# Nanobody designs against a TilS substrate-binding domain-containing protein

The target is a TilS substrate-binding domain-containing protein from Intrasporangiaceae, possibly a single domain of it.

Target sequence: APAVRGRVWRRLLVAGGAPAGQLSARHTDACDRLVTDWHGQGPVHVPGPCLVRRREGRVHIEPHPRVE

Starting nanobody (numbered sequentially, not by an antibody scheme): QVQLQESGGGLVQAGGSLRLSCAASGNIAFIITAGWYRQAPGKERELVASITYGGSTNYADSVKGRFTISRDNAKNTVYLQMNSLKPEDTAVYYCAALILEIGVGRYFTLKISDYWGQGTQVTVSS

Predicted complex (target, then binder):
């Protein structure tokens, strides 16, 4: 259940550019809440850096613009 | 595209048991929530059982204690174990699920969509 979904989120985030060694349950739980506990919250910030956000029934995993 | 495929329906004598399965196929991240609905001739479709992403279940009063919904997240499959069947359980049973699906050709975009199966007939003879 939560462990299975967490592993799915980890795989998706790594595919989107997140370094596997810097991901924790905090990151995957926050992404999961975009789907399981939606209330209009802003993007989830994940190492990579990446942003994960929900808009109009879609969840986007986006590379975050680099900070100079 | 995601599809839901139901199986396990059929003819059974009152007091008997059946187990329905609903397998989701396609480009699926995971099933968020799922449920079984039924519709008897001349009646409205009604919710029979539901199960959340966390495994919490809910049942129609008419089936509590007799039916059990469960899910196997690794197989993207939802089950309905139906025990102590009664003639009034006769209906077409439909699986429905809210699914987080992976978009066509994209790893970075996921879509939240509802899907329904085609239905499977359950007939309980007296």
């Amino acid at each position: 259940a939560p462990a299975v979904r967490g592993r799915v989120w980890r795989r998706l985030l790594v595919a989107g550019g997140a370094p596997a060694g810097q991901l924790s349950a905090r990151h995957t739980d926050a992404c999961d809440r975009l789907v399981t506990d939606w209330h209009g919250q802003g993007p989830v910030h994940v190492p990579g850096p990446c942003l994960v956000r929900r808009r109009e029934g879609r969840v986007h995993i986006e590379p975050h613009p680099r900070v100079e | 595209q995601v599809q839901l495929q139901e199986s396990g329906g059929g003819l059974v004598q009152a007091g008997g048991s059946l187990r329905l399965s609903c397998a989701a196929s396609g480009n699926i991240a995971f099933i968020i929530t799922a449920g079984w609905y039924r519709q008897a001739p001349g009646k409205e479709r009604e919710l029979v059982a539901s199960i959340t992403y966390g495994g919490s279940t809910n049942y129609a009063d008419s089936v509590k204690g007799r039916f059990t919904i469960s899910r196997d997240n690794a197989k993207n499959t939802v089950y309905l174990q139906m025990n102590s069947l009664k003639p009034e359980d006769t209906a077409v049973y439909y699986c429905a699920a809210l699914i987080l699906e992976i978009g066509v050709g994209r790893y970075f975009t996921l879509k939240i969509s509802d899907y329904w199966g085609q239905g499977t007939q359950v007939t309980v003879s007296s």

All structures and changes in binding described here come from computation, not experiment.

## 1. Design Y107R/K111G

Y107R/K111G is predicted to be harmless, leaving binding about level. Both positions lie in the binder's CDR3. Y107 only grazes target I61, and R107 finds no lasting partner. G111 removes a positive charge beside target R58 and brushes target G57, while binder I112 gains contact with target V35. Relieving the charge repulsion brings no net benefit in this combination, and the starting design remains the parent sequence.

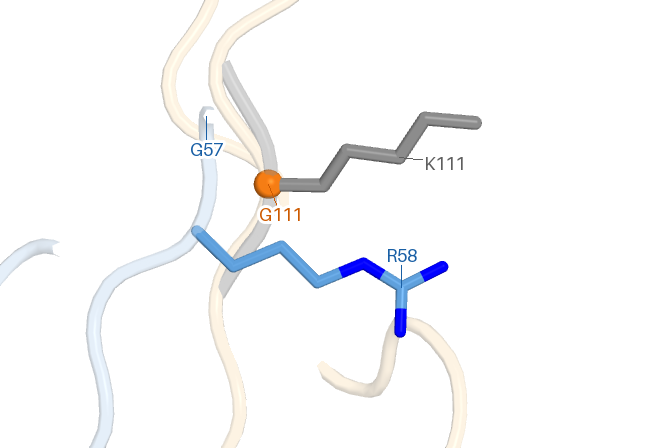
K111G near target G57 and R58, with the old side chain gray, the new one orange and target residues blue. These views use one predicted model apiece and draw its polar contacts as dashes; the text counts only contacts that most of the models share.

## 2. Design F108L/T109I

The CDR3 pair F108L/T109I is predicted to boost binding. L108 keeps the backbone hydrogen bond to target I61 and the packing against target G16 and I61, exchanging target A15 for P63. I109 lies against target R58 and H60, as threonine did, and its larger nonpolar surface may cover these strand residues better. Credit cannot be divided between the replacements, and both enter the parent sequence.

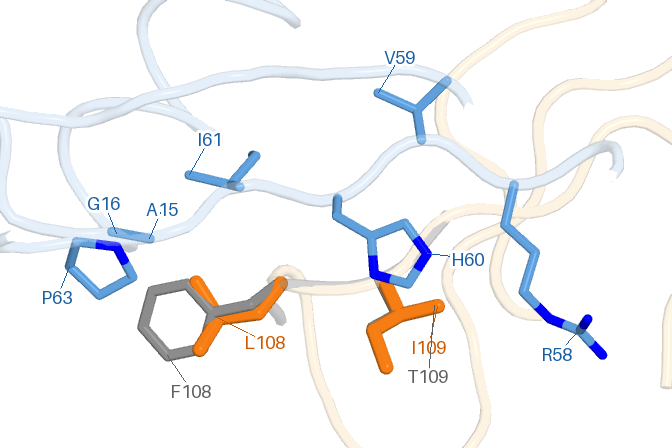
F108L and T109I with target A15, G16, R58 to I61 and P63.

## 3. Design G54L/Y107R/I109F/L110V

G54L/Y107R/I109F/L110V is predicted to bind much worse, and no reliable complex emerges. In the parent sequence, G54 in CDR2 skims target R5, Y107 hydrogen-bonds to the backbone of target A15, and I109 covers target R58 and H60. L110 reaches target W9, L12 and V59, so shortening it may leave a hydrophobic gap, although any of the replacements could contribute. None is kept.

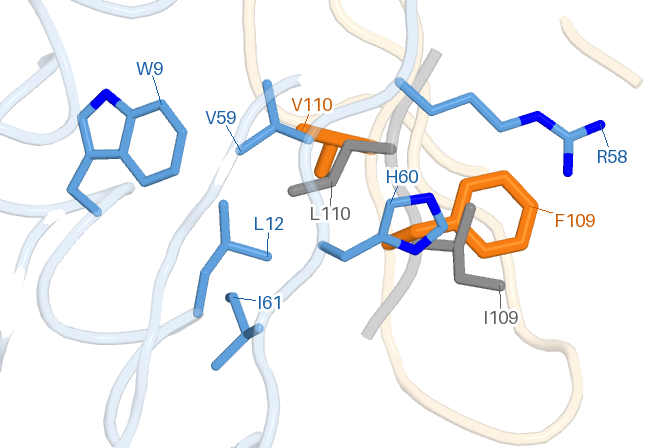
L110V and I109F with target W9, L12 and R58 to I61.

## 4. Design A29I/I102M/I109Y/I112L

By the score, A29I/I102M/I109Y/I112L is far inferior and is discarded. Its placement on the target is too uncertain to assign contacts. In the parent sequence, A29 in CDR1 sits at the edge of target V8 and L12, I102 meets target L12, and I109 rests on the target strand. I112 contacts target V35 and R54 and forms a backbone hydrogen bond with target G57. The new residues are still largely nonpolar, which suggests that shape matters as well as hydrophobicity.

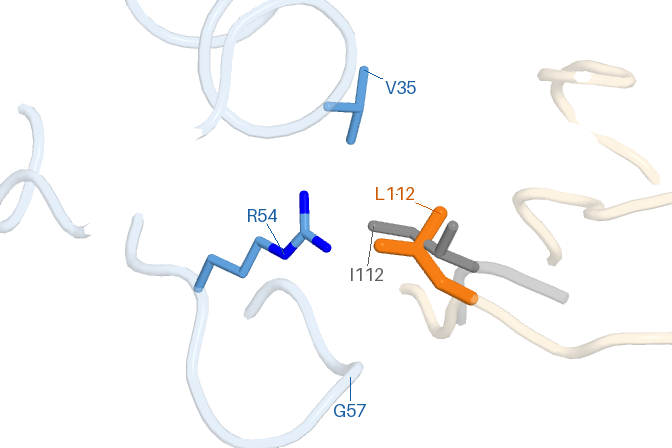
I112L with target V35, R54 and G57.

## 5. Design F30W/I109H

F30W/I109H is predicted to diminish binding sharply, leaving no dependable binding mode. In the parent sequence, F30 in CDR1 nestles among the target's helical residues R5, V8, W9 and V35. Tryptophan may be too large for this site, while histidine puts a polar ring where I109 meets target R58 and H60. The effects cannot be separated, and neither replacement is retained.

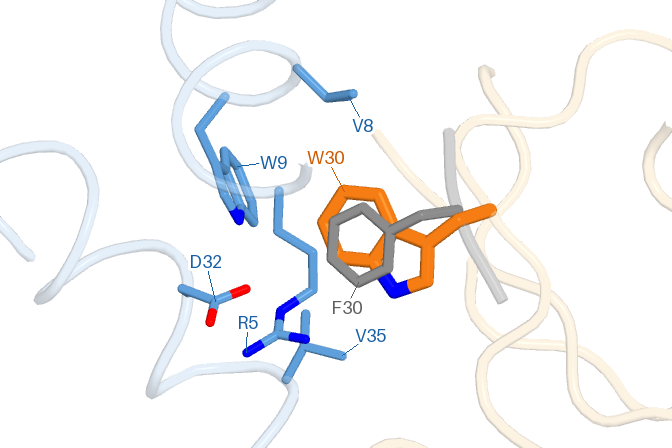
F30W with target R5, V8, W9, D32 and V35.

## 6. Design Y53H/G103I

Y53H/G103I is predicted to bind better and becomes the parent sequence. In CDR2, H53 preserves the backbone hydrogen bond to target R5 and the packing against target R5 and T36, but loses tyrosine's hydrogen bond to the T36 backbone. In CDR3, I103 lightly touches target R58, where glycine had no partner. Binder Y107 shifts from target A15 to P63, and L108 from target P63 to L12. These modest changes do not clearly explain the gain.

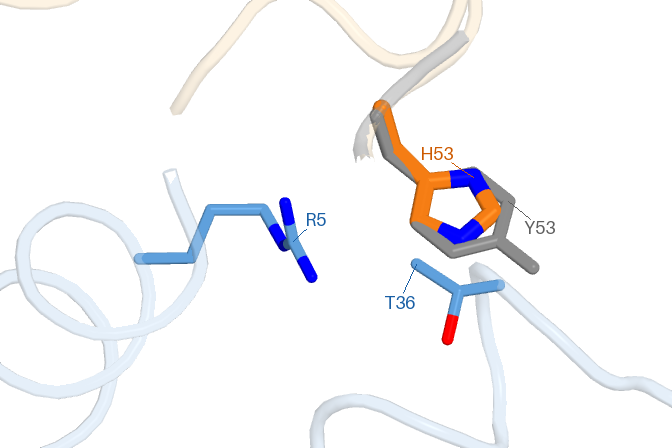
Y53H with target R5 and T36.

## 7. Design A29L

A29L alone is predicted to be very harmful and is not adopted. Alanine makes only glancing contact with target V8 and L12, and with leucine the complex cannot be modelled with confidence. Crowding against the helix is conceivable in this parent sequence, but no contacts are available to support that reading.

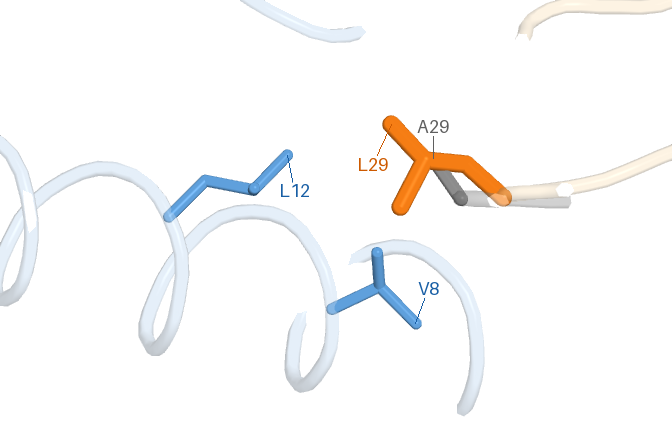
A29L with target V8 and L12.

## 8. Design L110V

L110V is predicted to diminish binding strongly, so leucine stays. Valine maintains the backbone hydrogen bond to target V59 and the packing against target L12 and V59, but no longer reaches target W9. Elsewhere, binder K111 settles against target R58, and framework N73 leaves target V4. The result suggests that strand pairing alone is insufficient and that leucine fills the space between the target's strand and helix better.

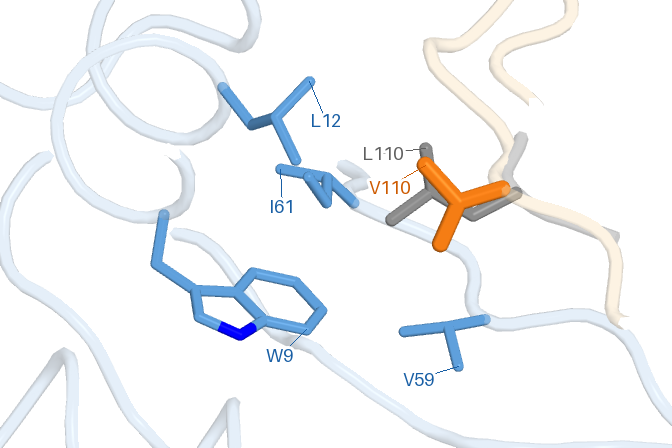
L110V with target W9, L12, V59 and I61.

## 9. Design G105P

G105P is predicted to be helpful and joins the parent sequence. Neither residue makes a persistent contact at this CDR3 position. Around it, binder I103 closes on target R58 and L108 regains target A15, while I102 and L108 draw back from target L12 and Y107 from target P63. Proline restricts the backbone far more than glycine, so the benefit may come from holding the loop in a suitable shape.

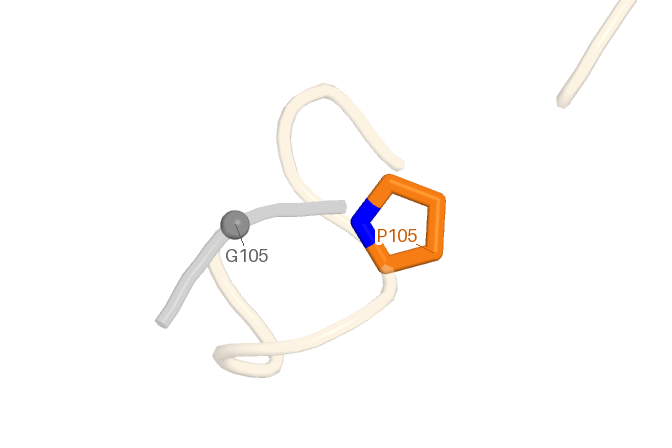
G105P, with the old binder laid onto the new pose and no target residue close enough to draw.

## 10. Design F30L/L110F

The F30L/L110F design is predicted to bind far worse and is set aside. L30 retains target V8 but gives up target R5, W9 and V35. F110 keeps the backbone pairing and packing with target V59 and adds target L12 and I61. However, binder H53 loses its hydrogen bond to target R5, L100 leaves target V35, and I103 leaves target R58. Extra packing along the strand apparently fails to offset the losses on the helices.

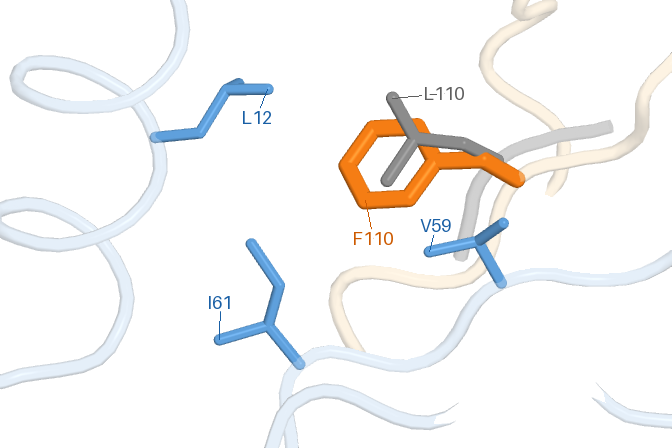
L110F with target L12, V59 and I61.

## 11. Design H53S/I103P/L108F/I109V

H53S/I103P/L108F/I109V is markedly inferior by the score, and the parent sequence stands. S53 keeps the backbone hydrogen bond to target R5 and contact with target T36, but stops packing against R5. P103 loses target R58, which V109 now touches along with target H60. F108 trades packing with target A15 and I61 for G16. The backbone hydrogen bonds at 53 and 108 survive, so poorer side-chain fit is a plausible cause.

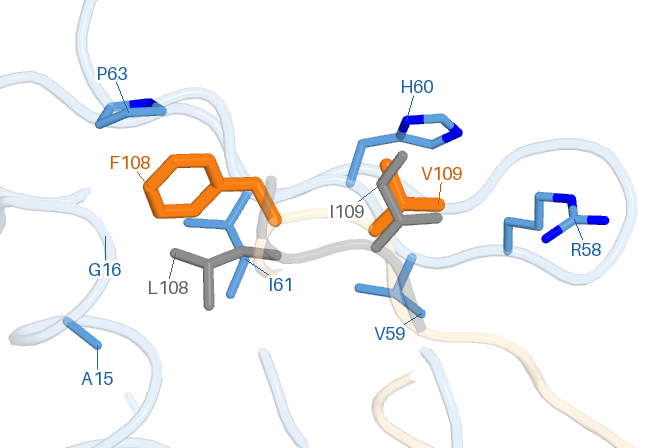
L108F and I109V with target A15, G16, R58 to I61 and P63.

## 12. Design F30M/L108R

F30M/L108R is predicted to be strongly harmful and is rejected. M30 still meets target R5, V8 and W9 but misses V35. R108 holds the backbone hydrogen bond to target I61, yet its side chain leaves target A15 and I61 for P63. A flexible chain may substitute poorly for the ring at 30, and a charged group may suit the nonpolar patch at 108 badly.

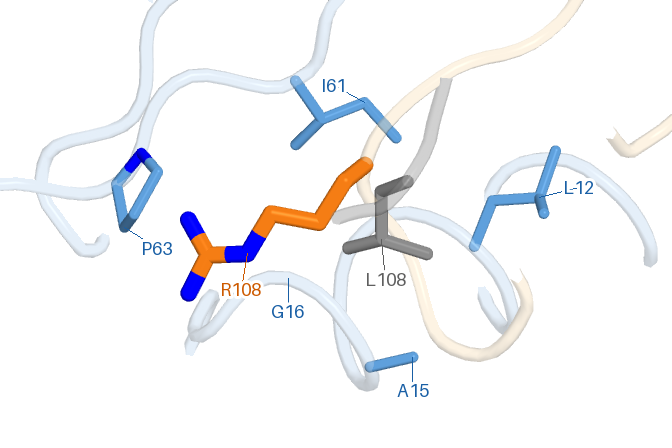
L108R with target L12, A15, G16, I61 and P63.

## 13. Design F30K/L100Y/I103M/I112L

F30K/L100Y/I103M/I112L is predicted to diminish binding greatly, with no trustworthy docked structure. In the parent sequence, F30 and the CDR3 residue L100 both contact target W9 and V35, I112 also meets V35, and I103 leans on target R58. Bringing a charge and a bulky phenol into this hydrophobic cluster is probably unfavorable, though no single cause is isolated. The replacements are dropped.

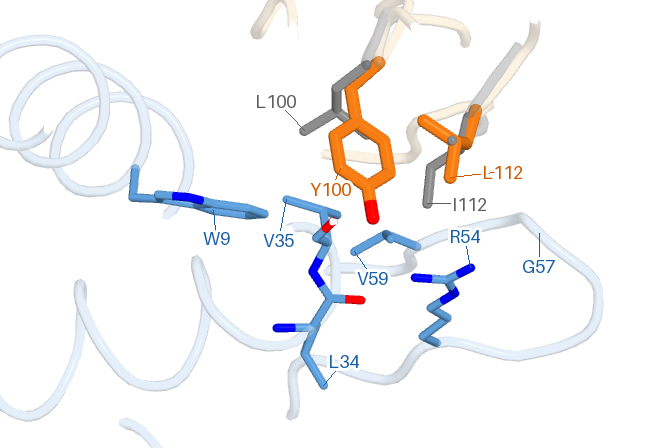
I112L and L100Y, laid onto the earlier design's pose, with target W9, L34, V35, R54, G57 and V59.

## 14. Design I103Q/K111W

With I103Q/K111W, the nanobody is predicted to bind much worse, and the parent sequence is unchanged. Q103 loses isoleucine's contact with target R58. W111 lies against that arginine, whereas lysine only skirted target G57 and R58. Tryptophan often pairs well with arginine, but here that contact appears not to replace I103, or the large ring may carry a cost of its own.

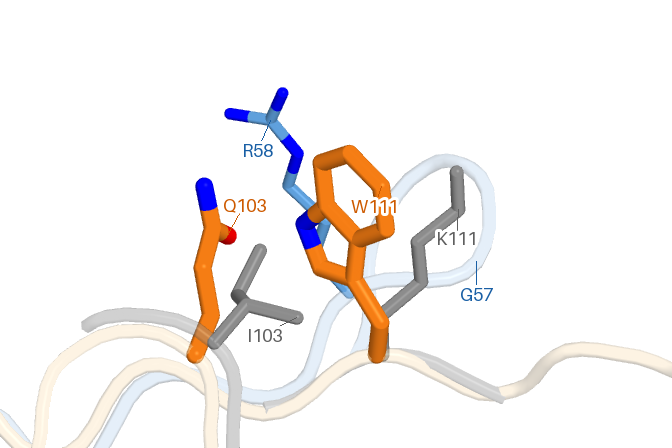
K111W and I103Q with target G57 and R58.

## 15. Design F30N/L100I

The score rates F30N/L100I as far inferior, and its binding mode is unresolved. Both original residues cover target W9 and V35, with F30 extending to target R5 and V8. Asparagine offers a small polar amide in place of the ring, and isoleucine moves leucine's branch closer to the backbone. Either could disturb the shared packing, and neither is carried forward.

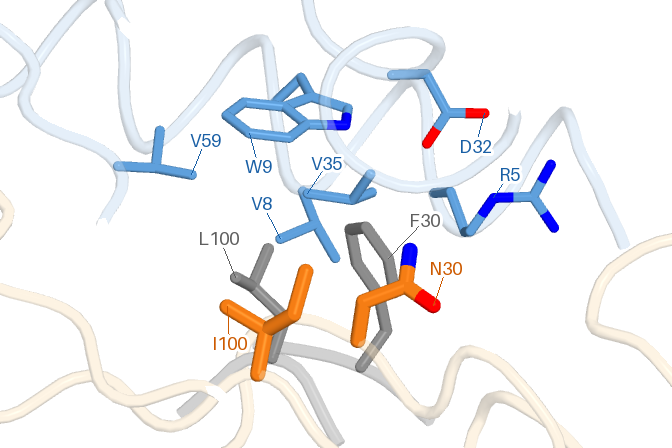
F30N and L100I, laid onto the earlier design's pose, with target R5, V8, W9, D32, V35 and V59.

## 16. Design I102V/L110D

I102V/L110D is predicted to be severely harmful, yields no credible complex and is abandoned. I102 only grazes target L12 in the parent sequence, whereas L110 pairs with and rests against target V59. Aspartate is the likelier cause, since burying a carboxylate among nonpolar residues is costly, but the pair does not establish this.

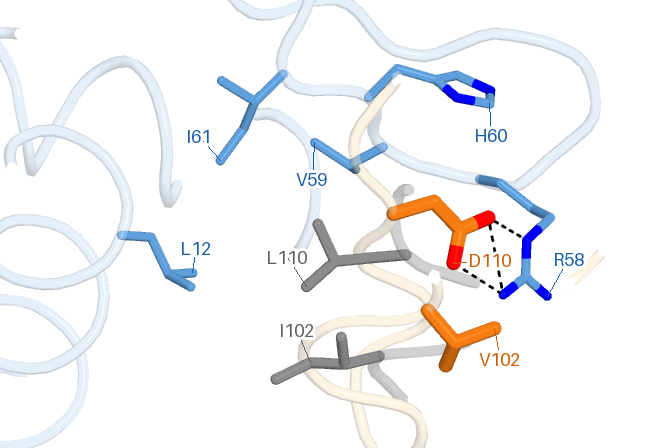
L110D and I102V with target L12 and R58 to I61.

## 17. Design A29L

A29L, now in a parent sequence containing P105, is predicted to be harmless, with binding about unchanged. Leucine turns alanine's marginal contact with target V8 into firm packing, and binder L110 regains target W9. The contrast with design 7 suggests a dependence on the CDR3 background or uncertainty in the prediction, rather than a simple lack of room. With no clear gain, alanine remains.

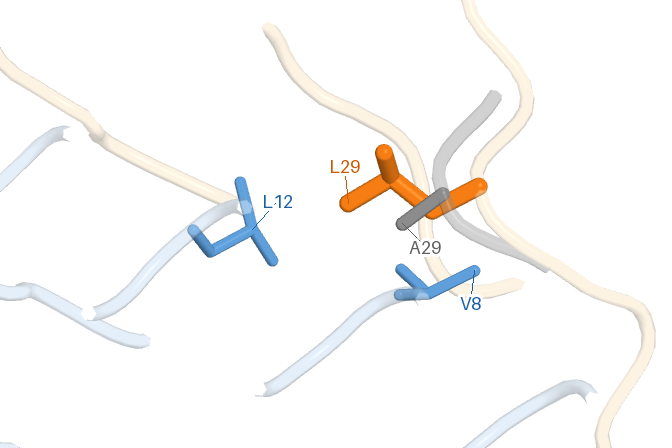
A29L beside target V8 and L12.

## 18. Design L100P/I103T

L100P/I103T is predicted to diminish binding substantially and is not kept. P100 loses target W9 and V35, and T103 loses target R58. Binder I102 and L108 gain target L12, and Y107 reaches target E62, but these contacts apparently do not compensate. Proline may also distort the loop at position 100.

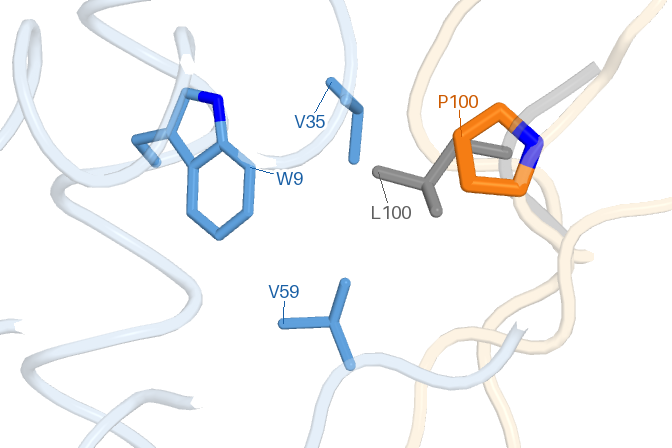
L100P with target W9, V35 and V59.

## 19. Design A29L/G54S/L98K/R106S

A29L/G54S/L98K/R106S is superior by the score, and all its replacements are adopted. L29 sits against target V8, and binder L110 recovers target W9 and L12. Position 54 in CDR2 and positions 98 and 106 in CDR3 make no lasting target contact before or after. Because A29L alone is neutral in the same parent sequence, the other replacements probably contribute indirectly, perhaps through loop conformation.

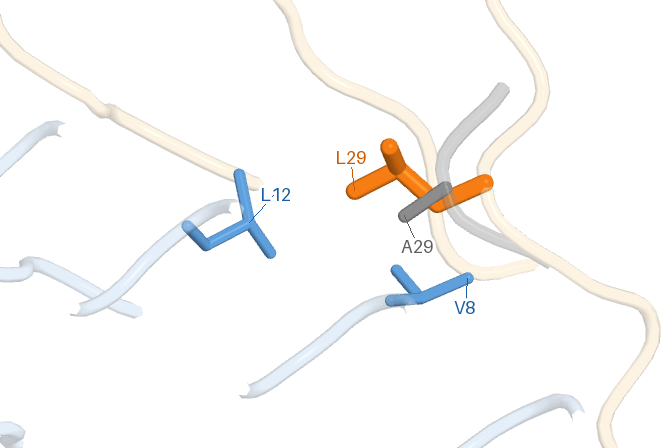
A29L next to target V8 and L12.

## Final sequence and what the target favors

Design 19 is the best overall. It is predicted to bind far better than the starting nanobody, with a confidently modelled interface, and carries A29L/Y53H/G54S/L98K/G103I/G105P/R106S/F108L/T109I.

Final nanobody: QVQLQESGGGLVQAGGSLRLSCAASGNILFIITAGWYRQAPGKERELVASITHSGSTNYADSVKGRFTISRDNAKNTVYLQMNSLKPEDTAVYYCAAKILEIIVPSYLILKISDYWGQGTQVTVSS

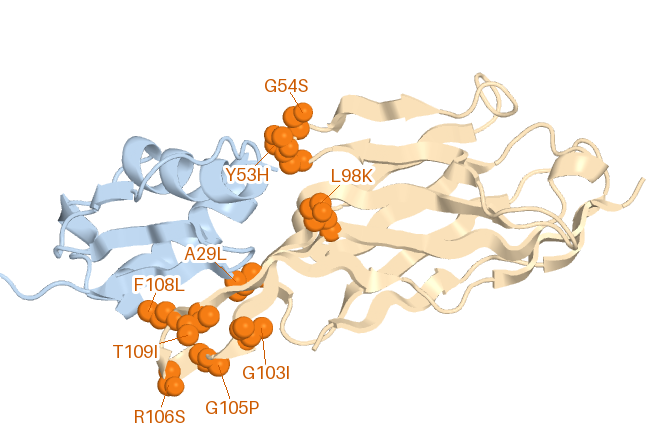
The final complex, with the target pale blue, the binder pale orange and side chains that differ from the start shown as orange spheres.

The predictions favor a binder that combines strand pairing with closely fitted hydrophobic packing. The backbones of binder residues 108, 110 and 112 hydrogen-bond to target I61, V59 and G57. Their side chains are best kept aliphatic: leucine at 108 for target A15 and I61, leucine at 110 for target W9, L12 and V59, and isoleucine at 112 for target V35 and R54. Isoleucines at 103 and 109 cover target R58 and H60, respectively.

On the helices, the predictions favor F30 and L100 against target W9 and V35, with H53 engaging target R5 and T36. Every design altering position 30, 100 or 110 fares much worse, although only L110V is tested alone. Proline at 105 is favored without touching the target, while leucine at 29 appears to depend on its context.

The predictions argue against shortening L110, putting charged or polar groups at the nonpolar positions, and placing rings at 109, though the last two rest on combined replacements. Added contacts alone do not ensure better predicted binding, especially when packing around target W9 and V35 is lost.